A proline flanked by two acidic residues marked a surface loop of the target, a bacterial MIP18 family-like domain-containing protein. Variants of an 89-residue helical minibinder were compared at this loop and its surroundings. All structures and binding effects, however plausible, were computed rather than measured.

Target sequence: MAEPLVTEEDIREALMDVIDPELGFNIVDLGLVYGITVEDGRVEIVMTTTTPGCPATHYLQEGTRERARAVPGVKDVDVTVVWSPPWTPDMMSDRAKRFFGLLEG

Starting binder sequence: RSGFERRYERFWRVLEEAGLPEDLIEIKKEYDRRVYRLIEREGDSLRGYREGKRIYEDQMRRLERQARRKYPDPEELMRQLGRLLLAAQ

The predicted pose of the binder on its target:
């Protein structure tokens, strides 16, 4: 049988389904996903929240793990939440910046 | 009260203090309450995340529609809302 080859891009695309409950936008476009590593179906995700220790931390961490785990070919997921470097609005994609009314030159 | 509820109340206060129209703030509150209650009941389920996304998309449509119906510069009001939510983070 063919072994599914899951990639970092597959995981990143799936995480666009994970919505920050306070801002109402996906965590990838918000710039909350700092890193994704995929090796042999094992996925490691490093992410943050908009403020350290916010009540949404557990919700987002668990939602991220569950969504990544559902991607075909994923065997295991480890999600780590960090607050260094601190998140800033500059980390958002252009799409998110437009959504929130931050116009760019 | 839960941490979600207290944090949303802070966001709502920021909007009120900035003078956003009360009807837009009430729409935001209605949908925000639905979301945090959903999160508290469903936790981290994939179905809960999908429903939460739908609720937020509805909220945005409702806010845009109300702003366009009632106010002379609805796009600026929606941008102001976005900036205030980010500043409250």
């Amino acid at each position: 049988m063919a072994e599914p080859l899951v990639t970092e891009e597959d995981i990143r695309e799936a995480l666009m389904d994970v919505i920050d409950p306070e801002l109402g936008f996906n965590i990838v476009d918000l710039g909350l996903v700092y890193g994704i590593t995929v090796e042999d179906g094992r996925v490691e995700i490093v992410m943050t929240t908009t403020t350290p220790g916010c009540p949404a931390t557990h919700y987002l961490q668990e939602g991220t793990r569950e969504r990544a785990r559902a991607v075909p070919g994923v065997k295991d997921v480890d999600v780590t939440v960090v607050w260094s470097p601190p998140w800033t609005p500059d980390m958002m994609s252009d799409r998110a910046k437009r959504f929130f009314g931050l116009l760019e030159g | 009260r839960s941490g979600f509820e207290r944090r949303y109340e802070r966001f709502w206060r920021v909007l009120e203090e900035a003078g956003l129209p009360e009807d837009l703030i009430e729409i935001k509150k209605e949908y925000d309450r639905r979301v945090y209650r959903l999160i508290e009941r469903e936790g981290d389920s994939l179905r809960g995340y999908r429903e939460g996304k739908r609720i937020y998309e509805d909220q945005m449509r409702r806010l845009e529609r109300q702003a366009r119906r009632k106010y002379p510069d609805p796009e600026e009001l929606m941008r102001q809302l976005g900036r205030l939510l980010l500043a409250a983070q």

Each trial altered the parent sequence, meaning the best design up to that point. All substitutions refer to the binder.

In trial 1, the L86M variant was predicted to lose affinity. Leu86, in binder helix 4, had nestled among the target's hydrophobic Leu23, Met92, Phe100 and Leu102. With methionine, the complex could not be modelled reliably. Both residues are nonpolar, so the branched shape of leucine may have mattered.

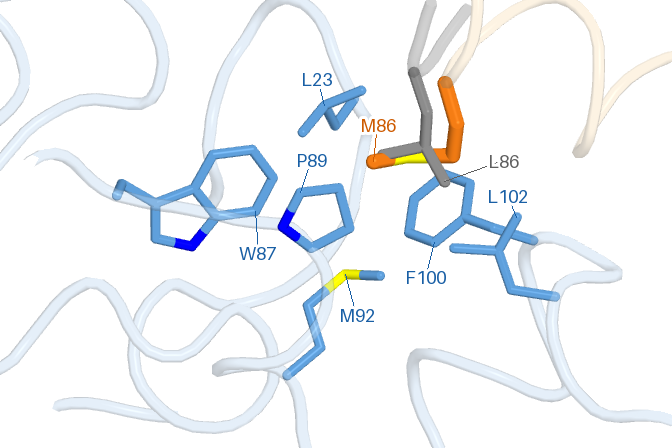
L86M beside target Leu23, Met92, Phe100 and Leu102, with the old side chain gray, the new one orange and target residues blue. Throughout, dashed lines are the polar contacts of just the one model drawn; some don't hold up in repeat predictions, and the text doesn't count them.

Introducing I39L in trial 2 left predicted affinity about the same, and the parent sequence was kept. Ile39, in helix 2, had touched target Pro21 and Tyr59, whereas leucine reached only Tyr59. Elsewhere, binder Tyr49 gained target Val18 and binder Leu86 lost target Met92, so the changes may have roughly balanced.

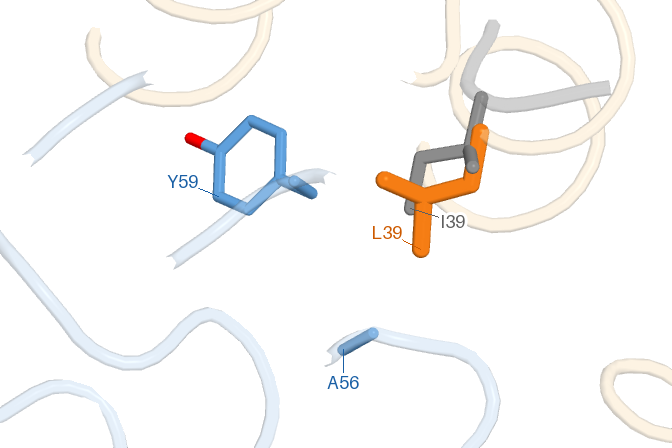
I39L near target Ala56 and Tyr59, with the old binder superimposed on the new pose.

Relative to the parent sequence, Y56F in trial 3 seemed to leave modelled complex formation unaffected, and it was not retained. Either ring at this helix 3 position lay against target Gly24, suggesting that the tyrosine hydroxyl added little in this background.

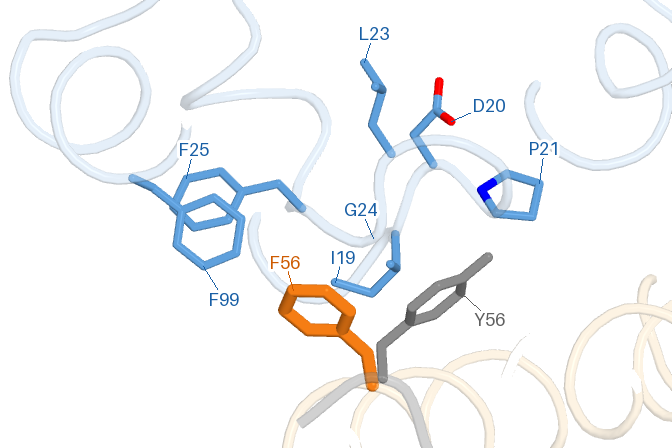
Y56F with target Ile19, Pro21, Gly24 and neighboring residues.

In trial 4, Y49I was compared with the parent sequence, and its predicted binding was judged far better. Tyr49, in helix 3, had rested on target Tyr59 and Gly63; isoleucine kept Gly63 and exchanged Tyr59 for Val18. Binder Leu46 also came to lie against target Arg67 and Ala70. A compact aliphatic side chain probably let the helix settle more closely over the glycine. This apparently outweighed bringing binder Arg50 near the similarly charged target Arg67 and losing the hydrogen bond from binder Arg7 to target Thr51. Y49I was carried forward.

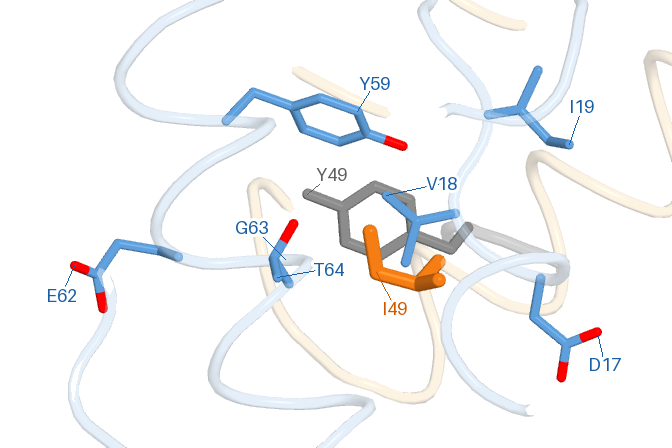
Y49I among target Val18, Tyr59, Gly63 and nearby residues.

For the binder carrying L86D in trial 5, predicted association was strongly disfavored relative to the parent sequence. Leu86 had been surrounded by target Leu23, Pro89, Phe100 and Leu102, and no dependable arrangement emerged for the variant. Burying a carboxylate among these nonpolar groups would probably cost its hydration with little in return.

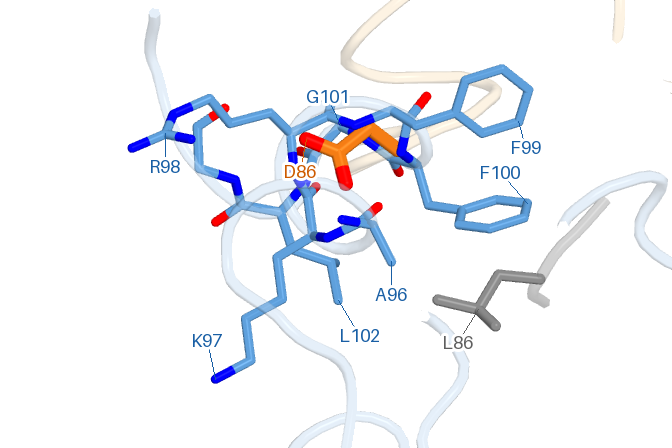
L86D superimposed on the earlier design's pose, with target residues Ala96 through Leu103.

In terms of predicted binding, K53M in trial 6 made the binder far inferior to the parent sequence. Lys53, in helix 3, had lain against target Asp17 and Ile19 and formed a salt bridge with Asp17. The variant could not be placed with confidence. Methionine resembles the nonpolar stem of lysine but lacks its charge, which pointed to the salt bridge as the important loss.

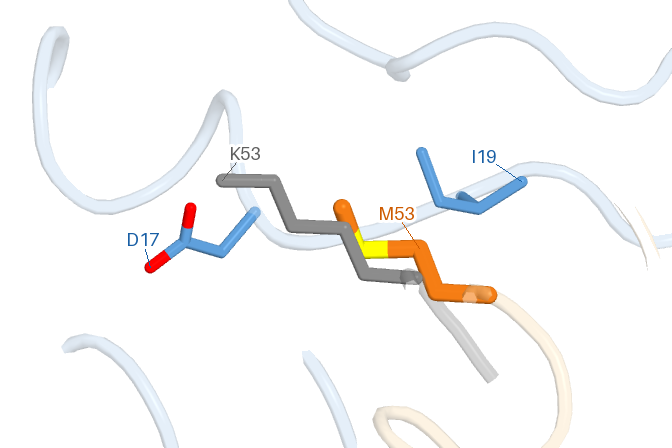
K53M beside target Asp17 and Ile19.

The R83I variant of trial 7 was expected to lose affinity. Arg83, in helix 4, had made a backbone-to-backbone hydrogen bond with target Phe100 and another hydrogen bond to the backbone of Gly101. Isoleucine still touched Gly101 but made neither bond, and binder Arg79 lost its contact with that glycine. This stretch of target backbone appeared to suit a long hydrogen-bond donor.

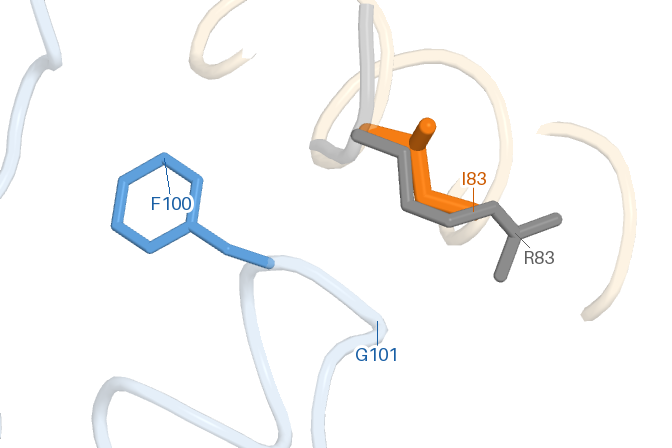
R83I beside target Phe100 and Gly101.

Introducing M60V in trial 8 left computed affinity essentially unchanged, and the substitution was set aside. Both methionine and the shorter valine reached target Phe99 from helix 3, so a long side chain seemed unnecessary.

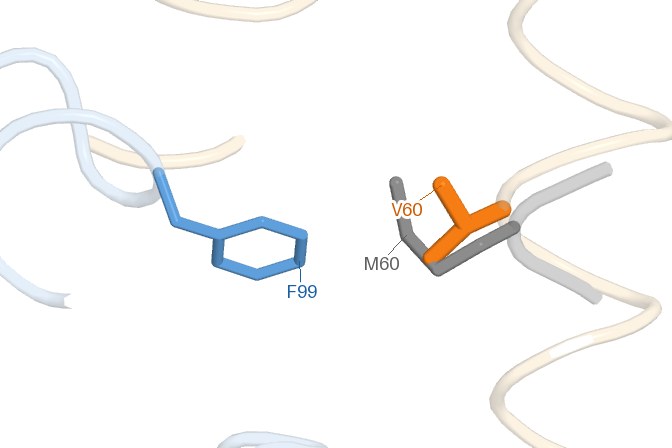
M60V next to target Phe99.

Relative to the parent sequence, F4E with R7K in trial 9 seemed to disfavor modelled complex formation. In helix 1, Phe4 had covered target Pro21, Pro55 and Ala56, while Arg7 had touched Pro55 and formed a salt bridge with target Glu22. Glu4 only grazed Pro55, and Lys7 scarcely reached Glu22. Binder Phe11 and Leu86 also lost contact with target Glu22 and Leu23, respectively. Replacing an aromatic ring with a charge over a nonpolar patch was a plausible cause, but the two substitutions were not tested apart.

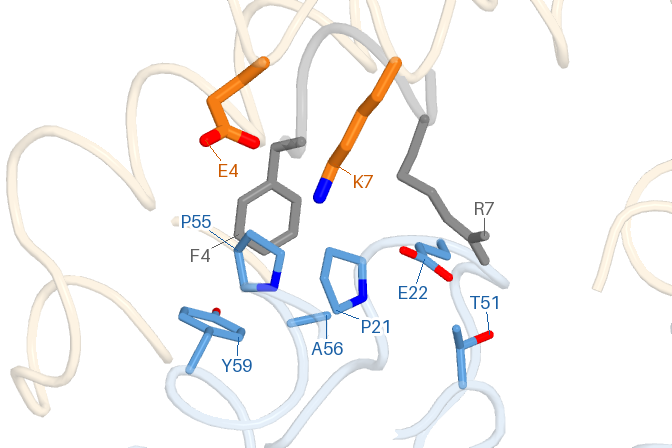
F4E and R7K with target Pro21, Glu22, Pro55 and Ala56.

When Y56T was assessed against the parent sequence in trial 10, its predicted binding was judged far worse. In this background Tyr56 had spanned target Ile19, Pro21 and Gly24 and hydrogen-bonded to the Pro21 backbone. Threonine kept Ile19 and Gly24 but lost both interactions with Pro21. The earlier tolerance of phenylalanine suggested that the ring mattered most, although that comparison preceded the appearance of the hydrogen bond.

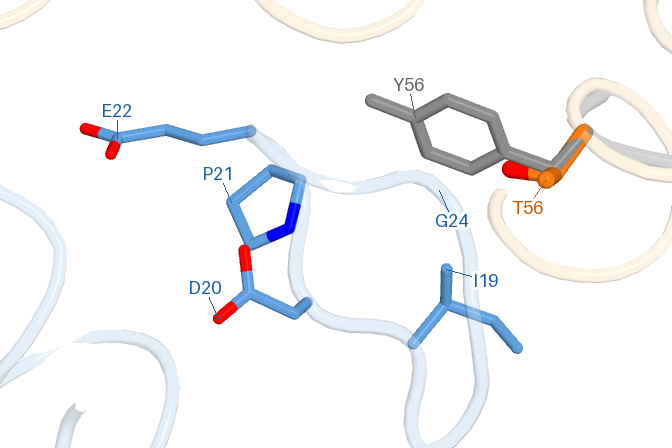
Y56T beside target Ile19, Pro21 and Gly24.

For the binder carrying G3E in trial 11, computed association was on par with the parent sequence, which was kept. Glutamate turned a marginal contact between helix 1 and target Pro55 into a fuller one, while binder Leu46 lost target Ala70. One change may have offset the other.

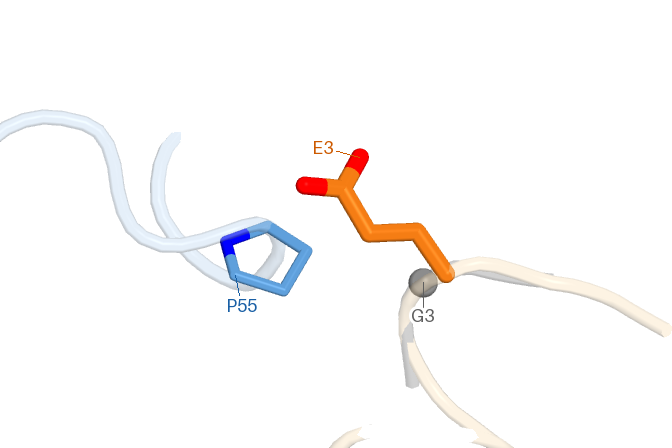
G3E next to target Pro55.

In terms of predicted binding, D44P in trial 12 made the binder superior to the parent sequence. Asp44, in the loop before helix 3, had placed its negative charge against target Glu62. Proline kept that contact and added target Tyr59. Relief of repulsion and new nonpolar packing probably both helped, perhaps along with a stiffer loop. D44P joined Y49I in the parent sequence.

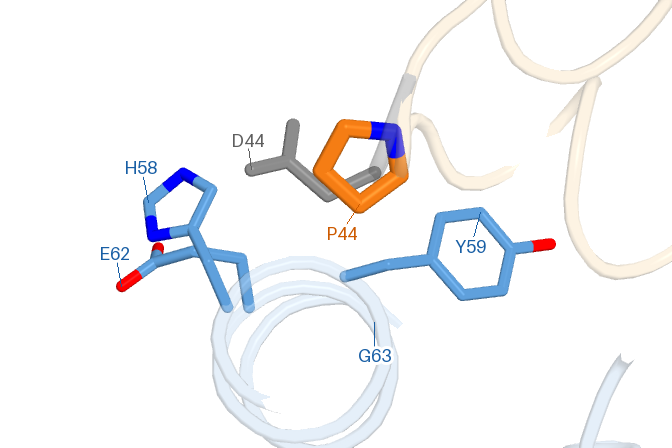
D44P with target His58, Tyr59, Glu62 and Gly63.

In trial 13, the variant combining Y8I and R50E was predicted to match the affinity of the parent sequence, and it was not adopted. Tyr8, in helix 1, had touched target Pro21 and hydrogen-bonded to its backbone; Arg50, in helix 3, had sat near target Arg67. Neither replacement made a persistent target contact, although binder Phe4 gained target Glu22. Reduced repulsion may have compensated for the lost bond, or neither may have mattered much.

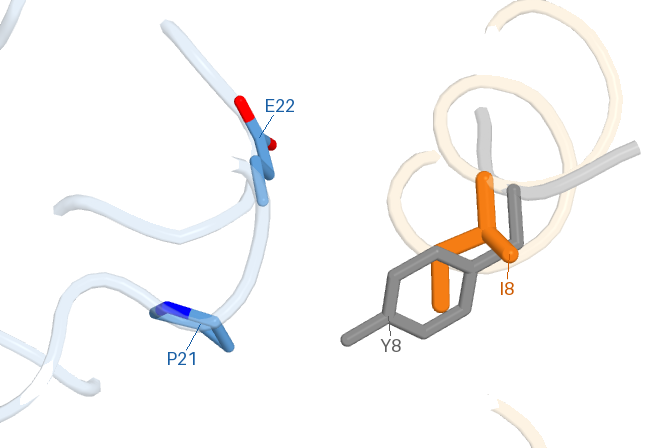
Y8I near target Pro21 and Glu22.

Introducing F11N in trial 14 made no clear difference to predicted affinity, so the parent sequence stood. Phe11, in helix 1, had leaned on target Glu22, which asparagine hardly reached. That contact apparently contributed little.

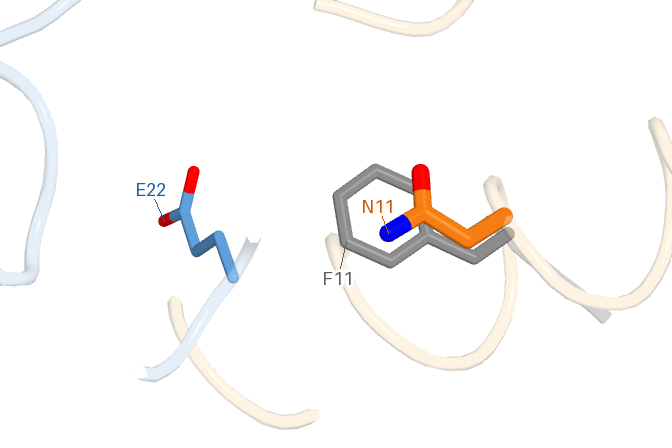
F11N next to target Glu22.

Relative to the parent sequence, G82P in trial 15 appeared to disfavor modelled complex formation. Gly82, in helix 4, had only brushed target Phe99 and Phe100, and proline engaged both. However, binder Arg83 lost its backbone hydrogen bond with Phe100, and both it and binder Arg79 ceased to pack against target Gly101. Proline lacks an amide hydrogen and may have distorted the helix, costing more than its new contacts supplied.

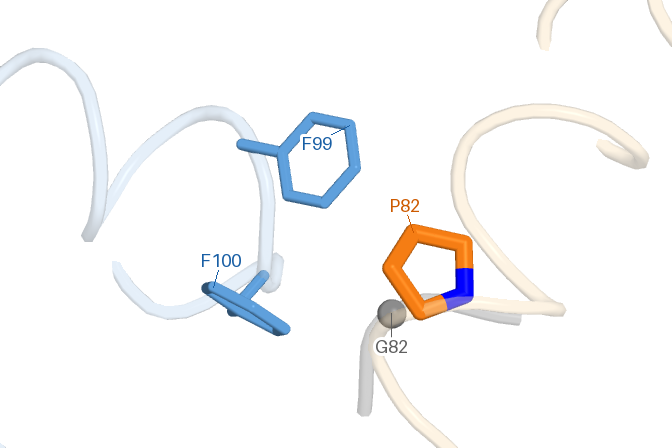
G82P beside target Phe99 and Phe100.

In trial 16, G52L and M60N were assessed together, and predicted binding was judged better than that of the parent sequence. Gly52, in helix 3, had made no lasting target contact, whereas leucine bridged target Ile19, Pro21 and Tyr59. Asn60 touched target Phe99 as methionine had, and binder Phe11 lost target Glu22. Filling a hydrophobic gap was a plausible explanation, but neither substitution was isolated. Both were carried forward.

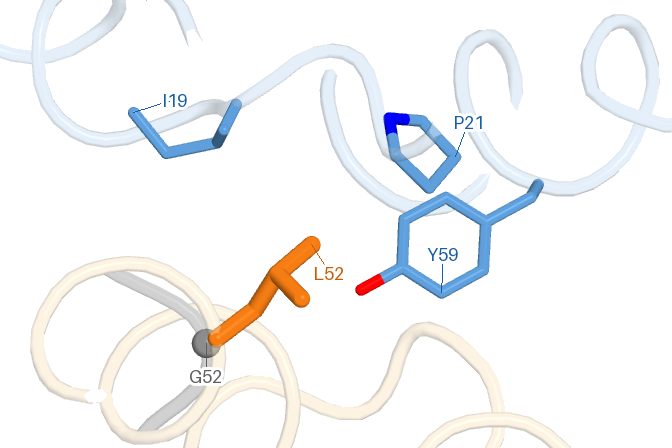
G52L among target Ile19, Pro21 and Tyr59.

For the binder carrying I49W in trial 17, predicted association was disfavored relative to the parent sequence. Tryptophan retained target Val18 and Gly63 and added Asp17, Ile19, Tyr59 and Arg67, with further contacts appearing nearby. Yet binder Lys53 lost its salt bridge to Asp17, and binder Leu46 and Leu52 parted from target Ala70 and Tyr59, respectively. The bulky ring seemed to gain contacts by displacing more useful ones.

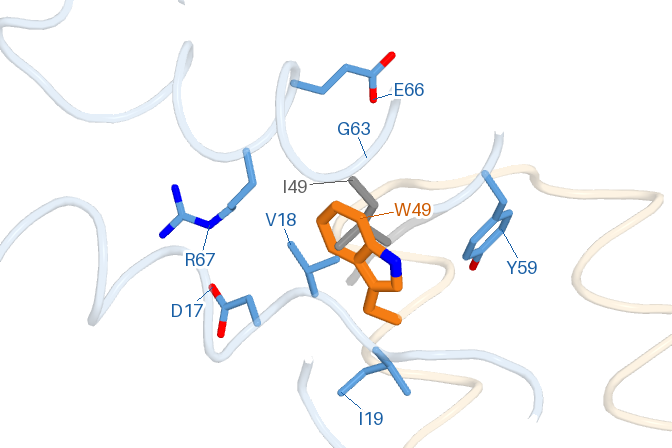
I49W with target Asp17, Val18, Ile19, Tyr59, Gly63 and Arg67.

In terms of computed binding, I49H in trial 18 made the binder inferior to the parent sequence. Histidine gave up target Val18 and lay against Tyr59 and Gly63, as the original tyrosine had. Binder Leu46 lost target Ala70 while gaining a backbone hydrogen bond to target Glu66, and binder Leu86 regained target Leu23. All three aromatic residues tried at position 49 thus appeared to fit less well than isoleucine.

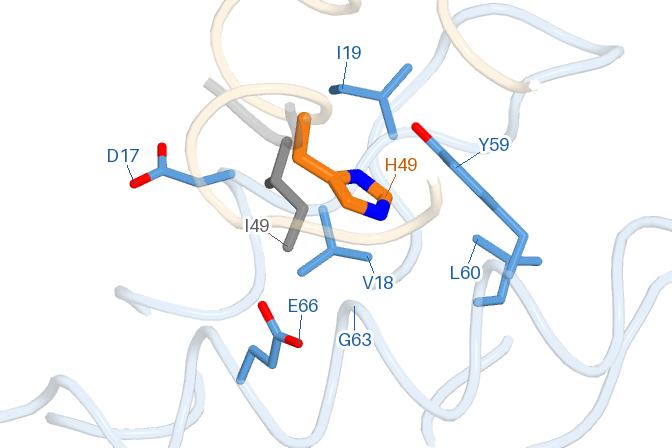
I49H with target Val18, Tyr59, Gly63 and Glu66.

In trial 19, the variant combining R7E and G48V was expected to keep about the same affinity, and it was not adopted. Arg7 had contacted target Pro55 and paired with target Glu22; glutamate instead put a like charge near Glu22. In helix 3, Val48 rested on target Tyr59, which glycine had scarcely met. Binder Phe11 and Ile49 gained target Glu22 and Asp17, respectively, while binder Leu52 lost target Ile19 and Pro21. Gains and losses may have cancelled, so neither substitution could be called neutral alone.

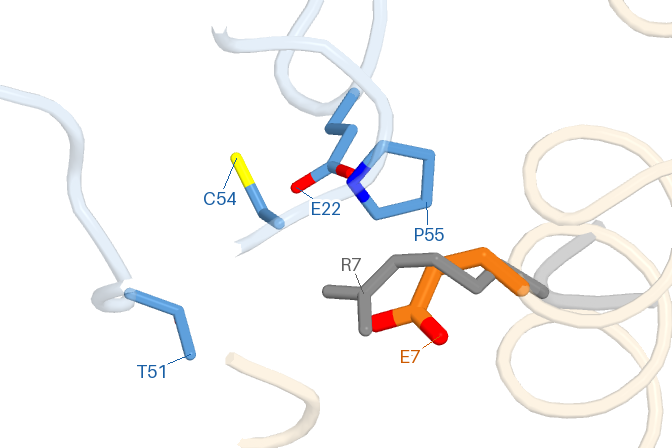
R7E with target Glu22, Thr51, Cys54 and Pro55.

The best design overall carried D44P, Y49I, G52L and M60N. It was predicted to bind far better than the starting binder, and its interface was modelled with confidence.

Final binder sequence: RSGFERRYERFWRVLEEAGLPEDLIEIKKEYDRRVYRLIEREGPSLRGIRELKRIYEDQNRRLERQARRKYPDPEELMRQLGRLLLAAQ

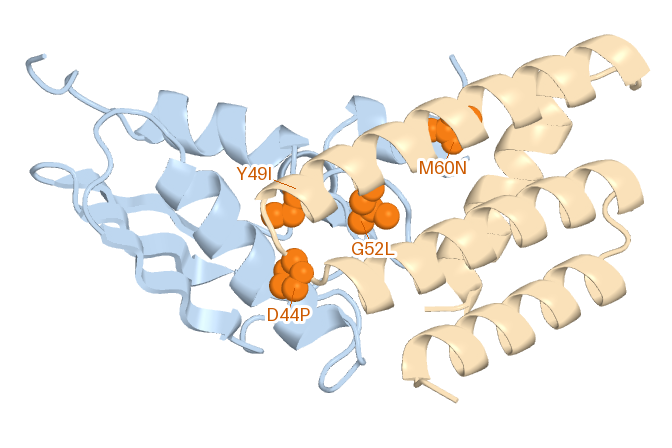
The final complex, with the target pale blue, the binder pale orange and side chains that differ from the start as orange spheres.

Taken together, the predictions favored a binder whose helix 3 fitted closely against the target's Asp17 to Gly24 segment and the helix bearing Tyr59 and Gly63. On the binder, this meant a compact aliphatic isoleucine at position 49, a lysine at 53 to pair with target Asp17, and an aromatic ring at 56. Leucine at 52 was favored in combination with asparagine at 60, and proline was preferred to aspartate at 44, opposite target Glu62. On helix 4, the models favored leucine at 86 for the hydrophobic cluster and arginine at 83 for the target backbone. On helix 1, they preferred Phe4 and Arg7, as a pair, to glutamate and lysine. Binder positions 3, 11, 39 and 60 tolerated the substitutions tried.

The predictions argued against aromatic residues at 49, loss of the charge at 53, a small side chain at 56, proline at 82, isoleucine at 83, and methionine or especially aspartate at 86. Extra contacts were not favored when they came at the expense of the Lys53 salt bridge or the backbone hydrogen bond of Arg83.